The target was peptidase E, a bacterial enzyme, and the binder was a nanobody.

Target sequence: MPQLPSVTPPRRIVAFGGGGFSRFGRYSRLDDYVLGLPQKDHPRVLYLGTAGGDADPHIVLFYEAFSGRSRPSHLKLFGTPARSDWRPLIRDQDVIYVGGGNTANMLAIWRVHGMDQALREAWDDGVVLCGVSAGMNCWFECSVTDSFGLELSALRDGLGFLPGSVCPHYDGEERRRPVYQQLVADGLPAGIAVEDSAGIFYEETVLKEVVAEVDGRRAYRVELADGKITETVIPTRSLVSPPAPAAPPPPPAPQPQAPPAPR

Starting nanobody: QVQLVESGGGLVQPRGSLRLSCAASGFKFRFSFMSWYRQAPGKEREMVSTINGSGSYTNYSDSVKGRFTISRDNAKNTVYLHMNSLKPEDTAVYYCNALLPLQDPWGQGTQVTVSS

Structure prediction before any mutation:
Amino acid sequence: MPQLPSVTPPRRIVAFGGGGFSRFGRYSRLDDYVLGLPQKDHPRVLYLGTAGGDADPHIVLFYEAFSGRSRPSHLKLFGTPARSDWRPLIRDQDVIYVGGGNTANMLAIWRVHGMDQALREAWDDGVVLCGVSAGMNCWFECSVTDSFGLELSALRDGLGFLPGSVCPHYDGEERRRPVYQQLVADGLPAGIAVEDSAGIFYEETVLKEVVAEVDGRRAYRVELADGKITETVIPTRSLVSPPAPAAPPPPPAPQPQAPPAPR
Amino acid sequence: QVQLVESGGGLVQPRGSLRLSCAASGFKFRFSFMSWYRQAPGKEREMVSTINGSGSYTNYSDSVKGRFTISRDNAKNTVYLHMNSLKPEDTAVYYCNALLPLQDPWGQGTQVTVSS
Repeated sequence: MPQLPSVTPPRRIVAFGGGGFSRFGRYSRLDDYVLGLPQKDHPRVLYLGTAGGDADPHIVLFYEAFSGRSRPSHLKLFGTPARSDWRPLIRDQDVIYVGGGNTANMLAIWRVHGMDQALREAWDDGVVLCGVSAGMNCWFECSVTDSFGLELSALRDGLGFLPGSVCPHYDGEERRRPVYQQLVADGLPAGIAVEDSAGIFYEETVLKEVVAEVDGRRAYRVELADGKITETVIPTRSLVSPPAPAAPPPPPAPQPQAPPAPR
Repeated sequence: QVQLVESGGGLVQPRGSLRLSCAASGFKFRFSFMSWYRQAPGKEREMVSTINGSGSYTNYSDSVKGRFTISRDNAKNTVYLHMNSLKPEDTAVYYCNALLPLQDPWGQGTQVTVSS
């Protein structure tokens, strides 16, 4: 035998800069990508809507998108406790799906209940962790967030399952690109900026690929090198189109912080 | 090596029917989401239909719902698209896709032309 097999599946995280069922309902290719990872006909998927305050409209949209092709469930942590013995529910999932909203509020509530510890154990046991926006931010050491007011700022006490920093909505909110680059310039760890409708797939702590459910959406490596911020496109695979033919090397990068054309 | 091979395209009259096939190899077909997409000249590629591994869940774009049926035969590693009540607007290259991590499995496409 060339190598001894692992006793447990590799640890996996899929995080979206935006998109998923809240944008595309049951047509989300990012959600289909996640549902395919367990290699089951009807994977068990648990929705954690903590970042959105466990709002019922978000939970309804989750069930509408995931019914029929998964065994969906949800767990509320706001208000009256949903159940006193929820840890077996976490452990029994094939996928845990974390919704968007306020990252800092979610982490505070999770830590009160020990959900952060339960998620670590589930991840170690091979449960696929995933999420969008705040549900991307939570897995990393640091992230860009609007948790503390109208201005974007750093969150530096994420769960730290994955190293470095992350910025969701990179193309979808005008301030994301300049703020993230400035935060990295000021000492935030280097990381990955992820556009709306793009997702990043990790095995263990290693980025394996970037995928997108809308053509042209990407992720970028953002880091401080030789006193200058660099933004490097990470190869992104379309989930809705075959790859384009190979292109010649791109021309030199444009001016730093030059935003895309107005909408 | 993952391979998807479409067949069954051709020229068909309006209101006619056609069955496309996609033969798959090189992956665990039974558990994979399979899809049909199409691309008309000058248009973006669009989803037509998706089916889960067992075939218990199917999804259709609004433009084909009620006229097209996706199915699969896991013993033959084949997915089908049964197209009925065809319209000139259905003229396109039809592509088979398997949704896999770390790979980009698309077929080469099969042309469907609905004469006007």

The site ran from the target's R26 and Y27, across a helix bearing R29, D32 and Y33, to the Q39–H42 loop. It also included G68 and R69, strand residues F201, K208 and E209, and a loop from R237 to P243. Numbering is sequential along each chain and follows no antibody scheme. All structures and binding outcomes here came from computation, not experiment. Each mutant was compared with the parent sequence, the best design up to that point.

## Mutant 1: L100F

The first change was L100F, in the binder's CDR3, where leucine made a backbone hydrogen bond to the target's R237. With L100F, the modelled complex seemed more loosely bound. The backbone bond survived and the ring found no partner. Binder P101 gained packing against target F201, while binder L102 lost it and binder F33 lost target L35. The extra bulk may have shifted the loop without adding a contact of its own.

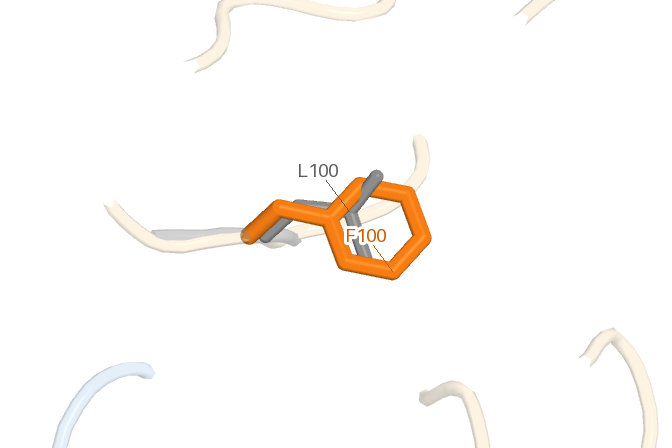
L100F, with the old side chain in gray and the new in orange; target residues, blue in these close-ups, are too distant to appear here. The close-ups each come from a single predicted structure, whose polar contacts are dashed; a bond that most other predictions lack is treated as absent in the text.

## Mutant 2: Y57D and L100Y

This mutant paired Y57D in CDR2 with L100Y. The binder's Y57 lay against the target's G68 and R69, and L100 had its backbone bond to R237. The computed result was much weaker binding. D57 kept both contacts and formed a salt bridge with target R26, and Y100 kept the backbone bond, but binder F33 lost target R69. The salt bridge evidently did not offset the cost of losing the ring at 57, adding one at 100, or both.

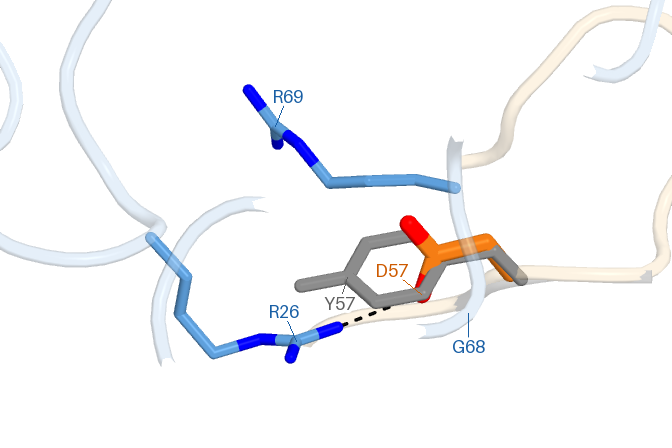
Y57D among target R26, G68 and R69, with the old binder laid onto the new pose.

## Mutant 3: T50V

T50V altered a CDR2 threonine that only grazed the target's R29 and D32. Our model estimated that it greatly diminished binding. Valine made no lasting contact with the target. It is nearly the same shape as threonine but lacks the hydroxyl, so a polar group may matter beside this charged pair, although such faint contacts hardly explain so large a loss.

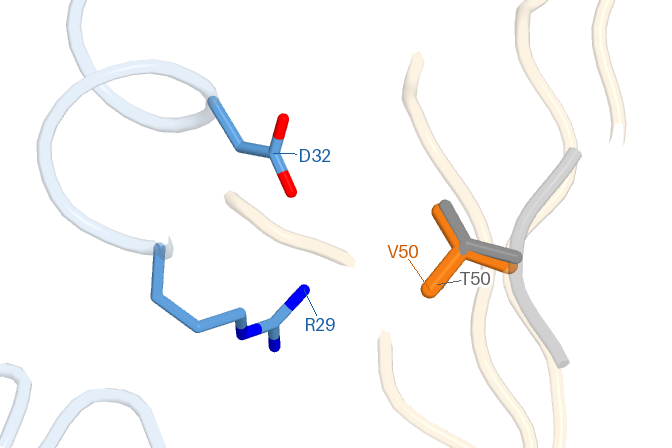
T50V beside target R29 and D32.

## Mutant 4: D104G

The binder's D104, in CDR3, rested against the target's R237 and P243. Introducing D104G was predicted to make binding weaker. Glycine only brushed R237. Farther off, binder N52 gained a hydrogen bond to target D41 and binder F31 lost target K40. Removing the side chain probably cost useful packing and left the loop more flexible.

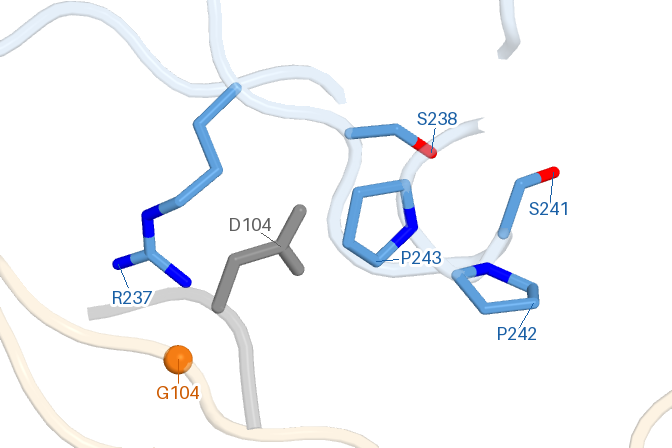
D104G near target R237, S238 and S241–P243.

## Mutant 5: L102P

L102P replaced a CDR3 leucine that packed against the target's F201, K208 and E209 and hydrogen-bonded to E209 through its backbone. Grafted onto the parent sequence, it greatly loosened the predicted grip. The binder could not be placed reliably, so there were no new contacts to read. Proline lacks an amide hydrogen and restricts the backbone, either of which could have disrupted the pairing with E209.

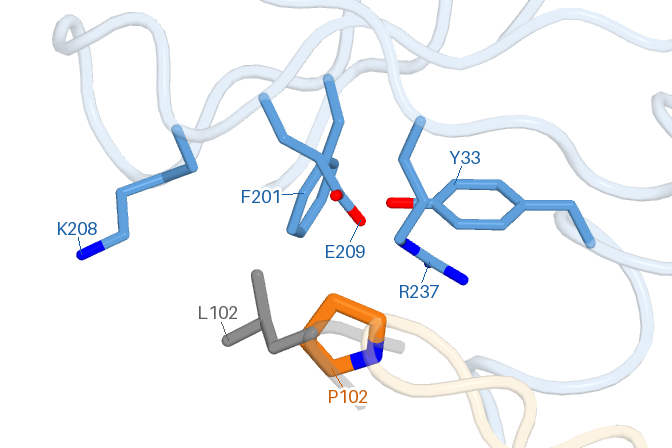
L102P with target Y33, F201, K208, E209 and R237.

## Mutant 6: L102G

L102G removed the same leucine side chain from its seat on target F201, K208 and E209. With this change, the modelled complex seemed far more loosely bound. Glycine preserved the backbone bond to E209 but none of the packing. That bond alone was apparently insufficient, and the position seemed to need a side chain covering the phenyl ring and the aliphatic stems of the two charged residues.

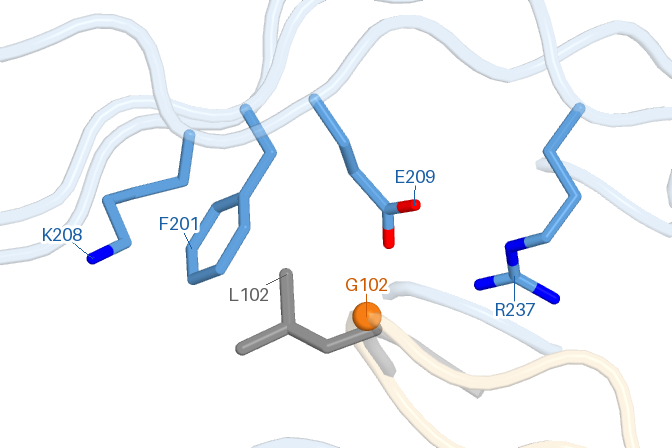
L102G with target F201, K208, E209 and R237.

## Mutant 7: D104N

D104N put an amide in place of the carboxylate lying against the target's R237 and P243. The calculation gave tighter binding, and this mutant became the parent sequence. N104 still packed against R237, though not P243, so the contacts did not explain the gain. Aspartate had shown no salt bridge to R237, and a neutral group of the same size may simply have been cheaper to bury. Glycine had also removed the charge, but sacrificed the packing.

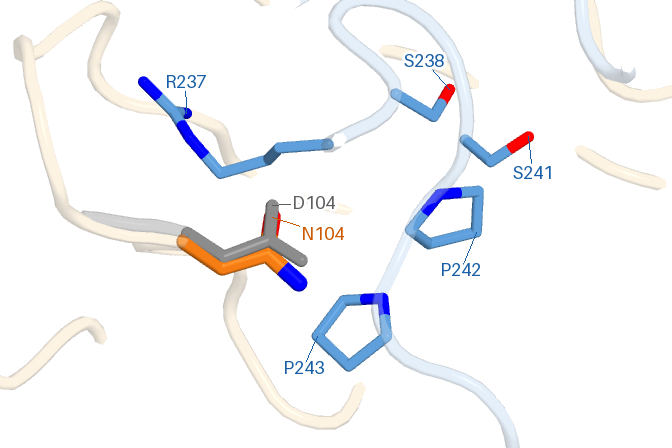
D104N near target R237, S238 and S241–P243.

## Mutant 8: S56P

S56P fell in CDR2, where the serine made only glancing contact with the target's H42 in this parent sequence. Our model estimated that it sharply diminished binding. Proline touched H42 just as lightly, but the backbone hydrogen bond from binder S54 to target D41 disappeared. Proline may have forced an unsuitable shape on this turn.

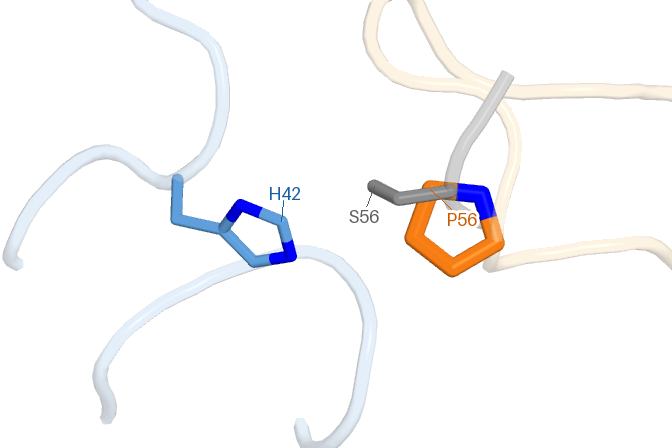
S56P beside target H42.

## Mutant 9: K28R and Y57F

K28R in CDR1 came together with Y57F. The lysine scarcely reached the target's Q39, while the tyrosine lay on G68 and R69. Adding the pair was predicted to make binding tighter, and both were carried forward. R28 remained marginal, whereas F57 extended its packing to target R26. Binder N59 gained a hydrogen bond to the R26 backbone, and binder S54 lost its backbone bond to target D41. A ring lying between two arginines was a plausible source of the gain, but neither change was tested alone.

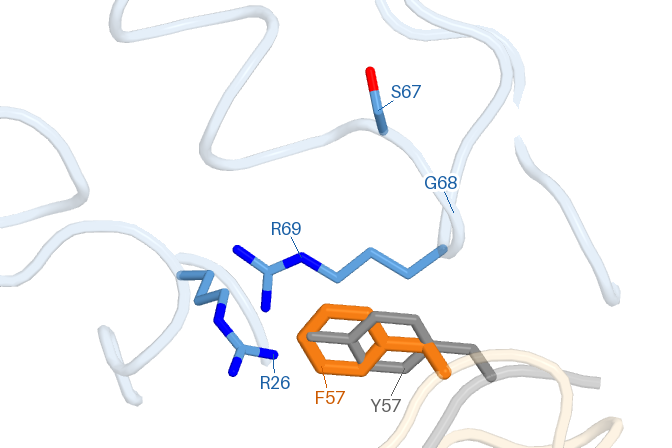
Y57F among target R26, S67, G68 and R69.

## Mutant 10: F57L and N97E

This mutant combined F57L with N97E in CDR3. F57 spanned the target's R26, G68 and R69, and N97 hydrogen-bonded to R29. Grafting both onto the parent sequence greatly loosened its computed grip. L57 retained only R69. E97 formed a salt bridge with R29, but the binder's framework Y37 lost its hydrogen bond to that arginine. Binder M47 and N59 also lost packing on target Y27 and R26, respectively, while binder W106 gained target P243. Leucine may have covered too little surface, or glutamate may have disturbed the network around R29; the two effects could not be separated.

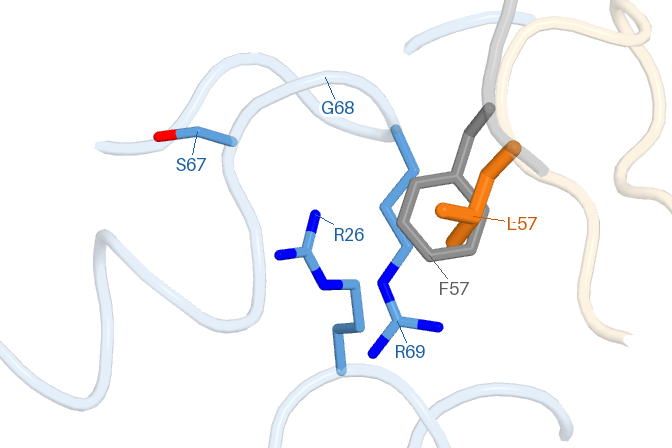
F57L among target R26, S67, G68 and R69.

## Mutant 11: L99Q

L99Q changed a CDR3 leucine nestled among the target's R29, D32, Y33 and L239. With L99Q, the predicted complex seemed much more loosely bound. Glutamine exchanged all that packing for a hydrogen bond to the L239 backbone, and binder F33 lost target D32. Despite its charged rim, this pocket appeared to prefer a nonpolar occupant.

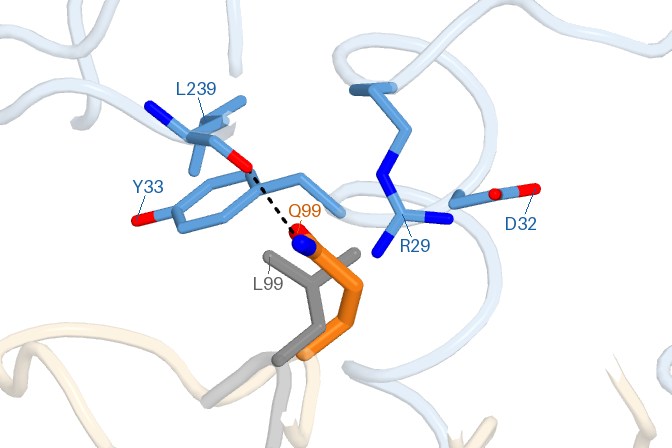
L99Q among target R29, D32, Y33 and L239.

## Mutant 12: T50P and L102M

T50P was paired with L102M. T50 lightly touched the target's R29 and D32, while L102 now packed on K208 and E209 and kept its backbone bond to E209. The computed outcome was far weaker binding. M102 preserved those contacts and added F201, whereas P50 only grazed R29. Binder N59 lost its hydrogen bonds to target R26, binder M47 moved from target Y27 to R29, and binder S54 gained hydrogen bonds to target D41. Distortion around CDR2 by proline seemed the likelier cause, especially as valine had also fared poorly at 50, but methionine was never tried alone.

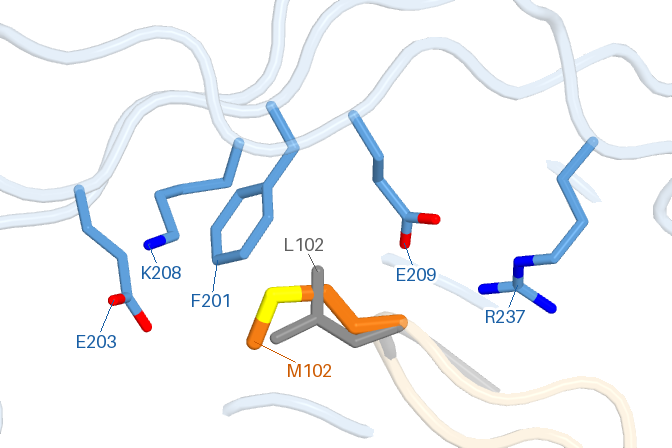
L102M with target F201, E203, K208, E209 and R237.

## Mutant 13: S54P

S54P altered a CDR2 serine that packed against the target's D41. Our model estimated that it boosted binding, and it joined the parent sequence. P54 contacted both D41 and H42, and binder N52 gained packing on target R69, although binder N104 lost a hydrogen bond to the target's S238 backbone. The compact ring probably fitted against the target loop while steadying the turn.

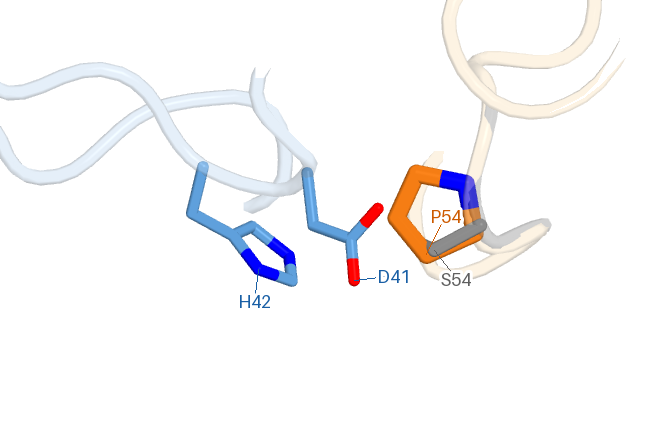
S54P beside target D41 and H42.

## Mutant 14: P54L

P54L exchanged that proline, seated on target D41 and H42, for leucine. The change was predicted to make binding weaker. L54 kept only D41, and binder N52 lost target R69, though binder L102 regained target F201. Both contacts gained with proline had gone, suggesting that its shape and rigidity mattered more than nonpolar character alone.

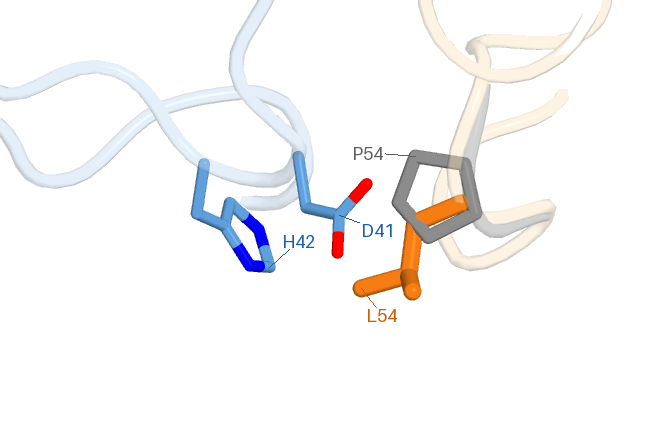
P54L beside target D41 and H42.

## What the target wants

The best design was mutant 13, carrying K28R, S54P, Y57F and D104N. It was predicted to bind far better than the starting nanobody, with a confidently modelled interface.

Final sequence: QVQLVESGGGLVQPRGSLRLSCAASGFRFRFSFMSWYRQAPGKEREMVSTINGPGSFTNYSDSVKGRFTISRDNAKNTVYLHMNSLKPEDTAVYYCNALLPLQNPWGQGTQVTVSS

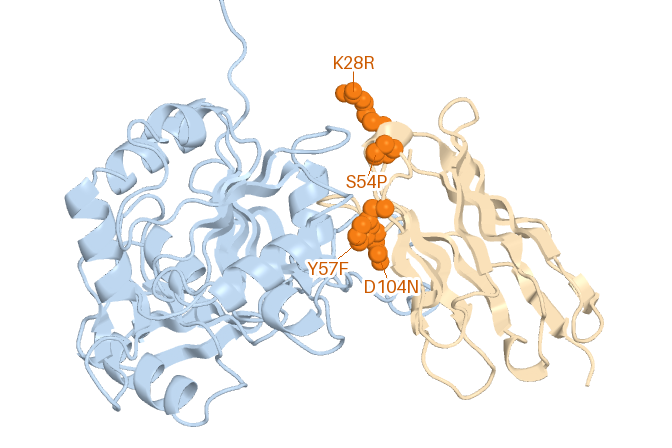
The final complex, with the target pale blue, the binder pale orange and side chains that differ from the start as orange spheres.

In CDR3, the predictions favored leucine at 99 in the pocket beside target Y33, leucine at 102 against K208 and E209, and neutral asparagine at 104 against R237. Position 100 bound through its backbone and showed no benefit from aromatic rings. In CDR2, they favored threonine at 50, proline at 54, serine at 56 and, with less certainty, phenylalanine at 57 between the target's R26 and R69. The binder's S35, Y37 and N97 supplied neutral hydrogen bonds to target R29, while its F31, F33 and W106 provided packing that was never varied.

The predictions argued against glycine at 102 or 104, glutamine at 99, and proline at 56, 102 or probably 50. Although the site was rich in arginine, both mutants that added an acid to pair with one were predicted to bind far worse, each with a second change that may have shared the blame.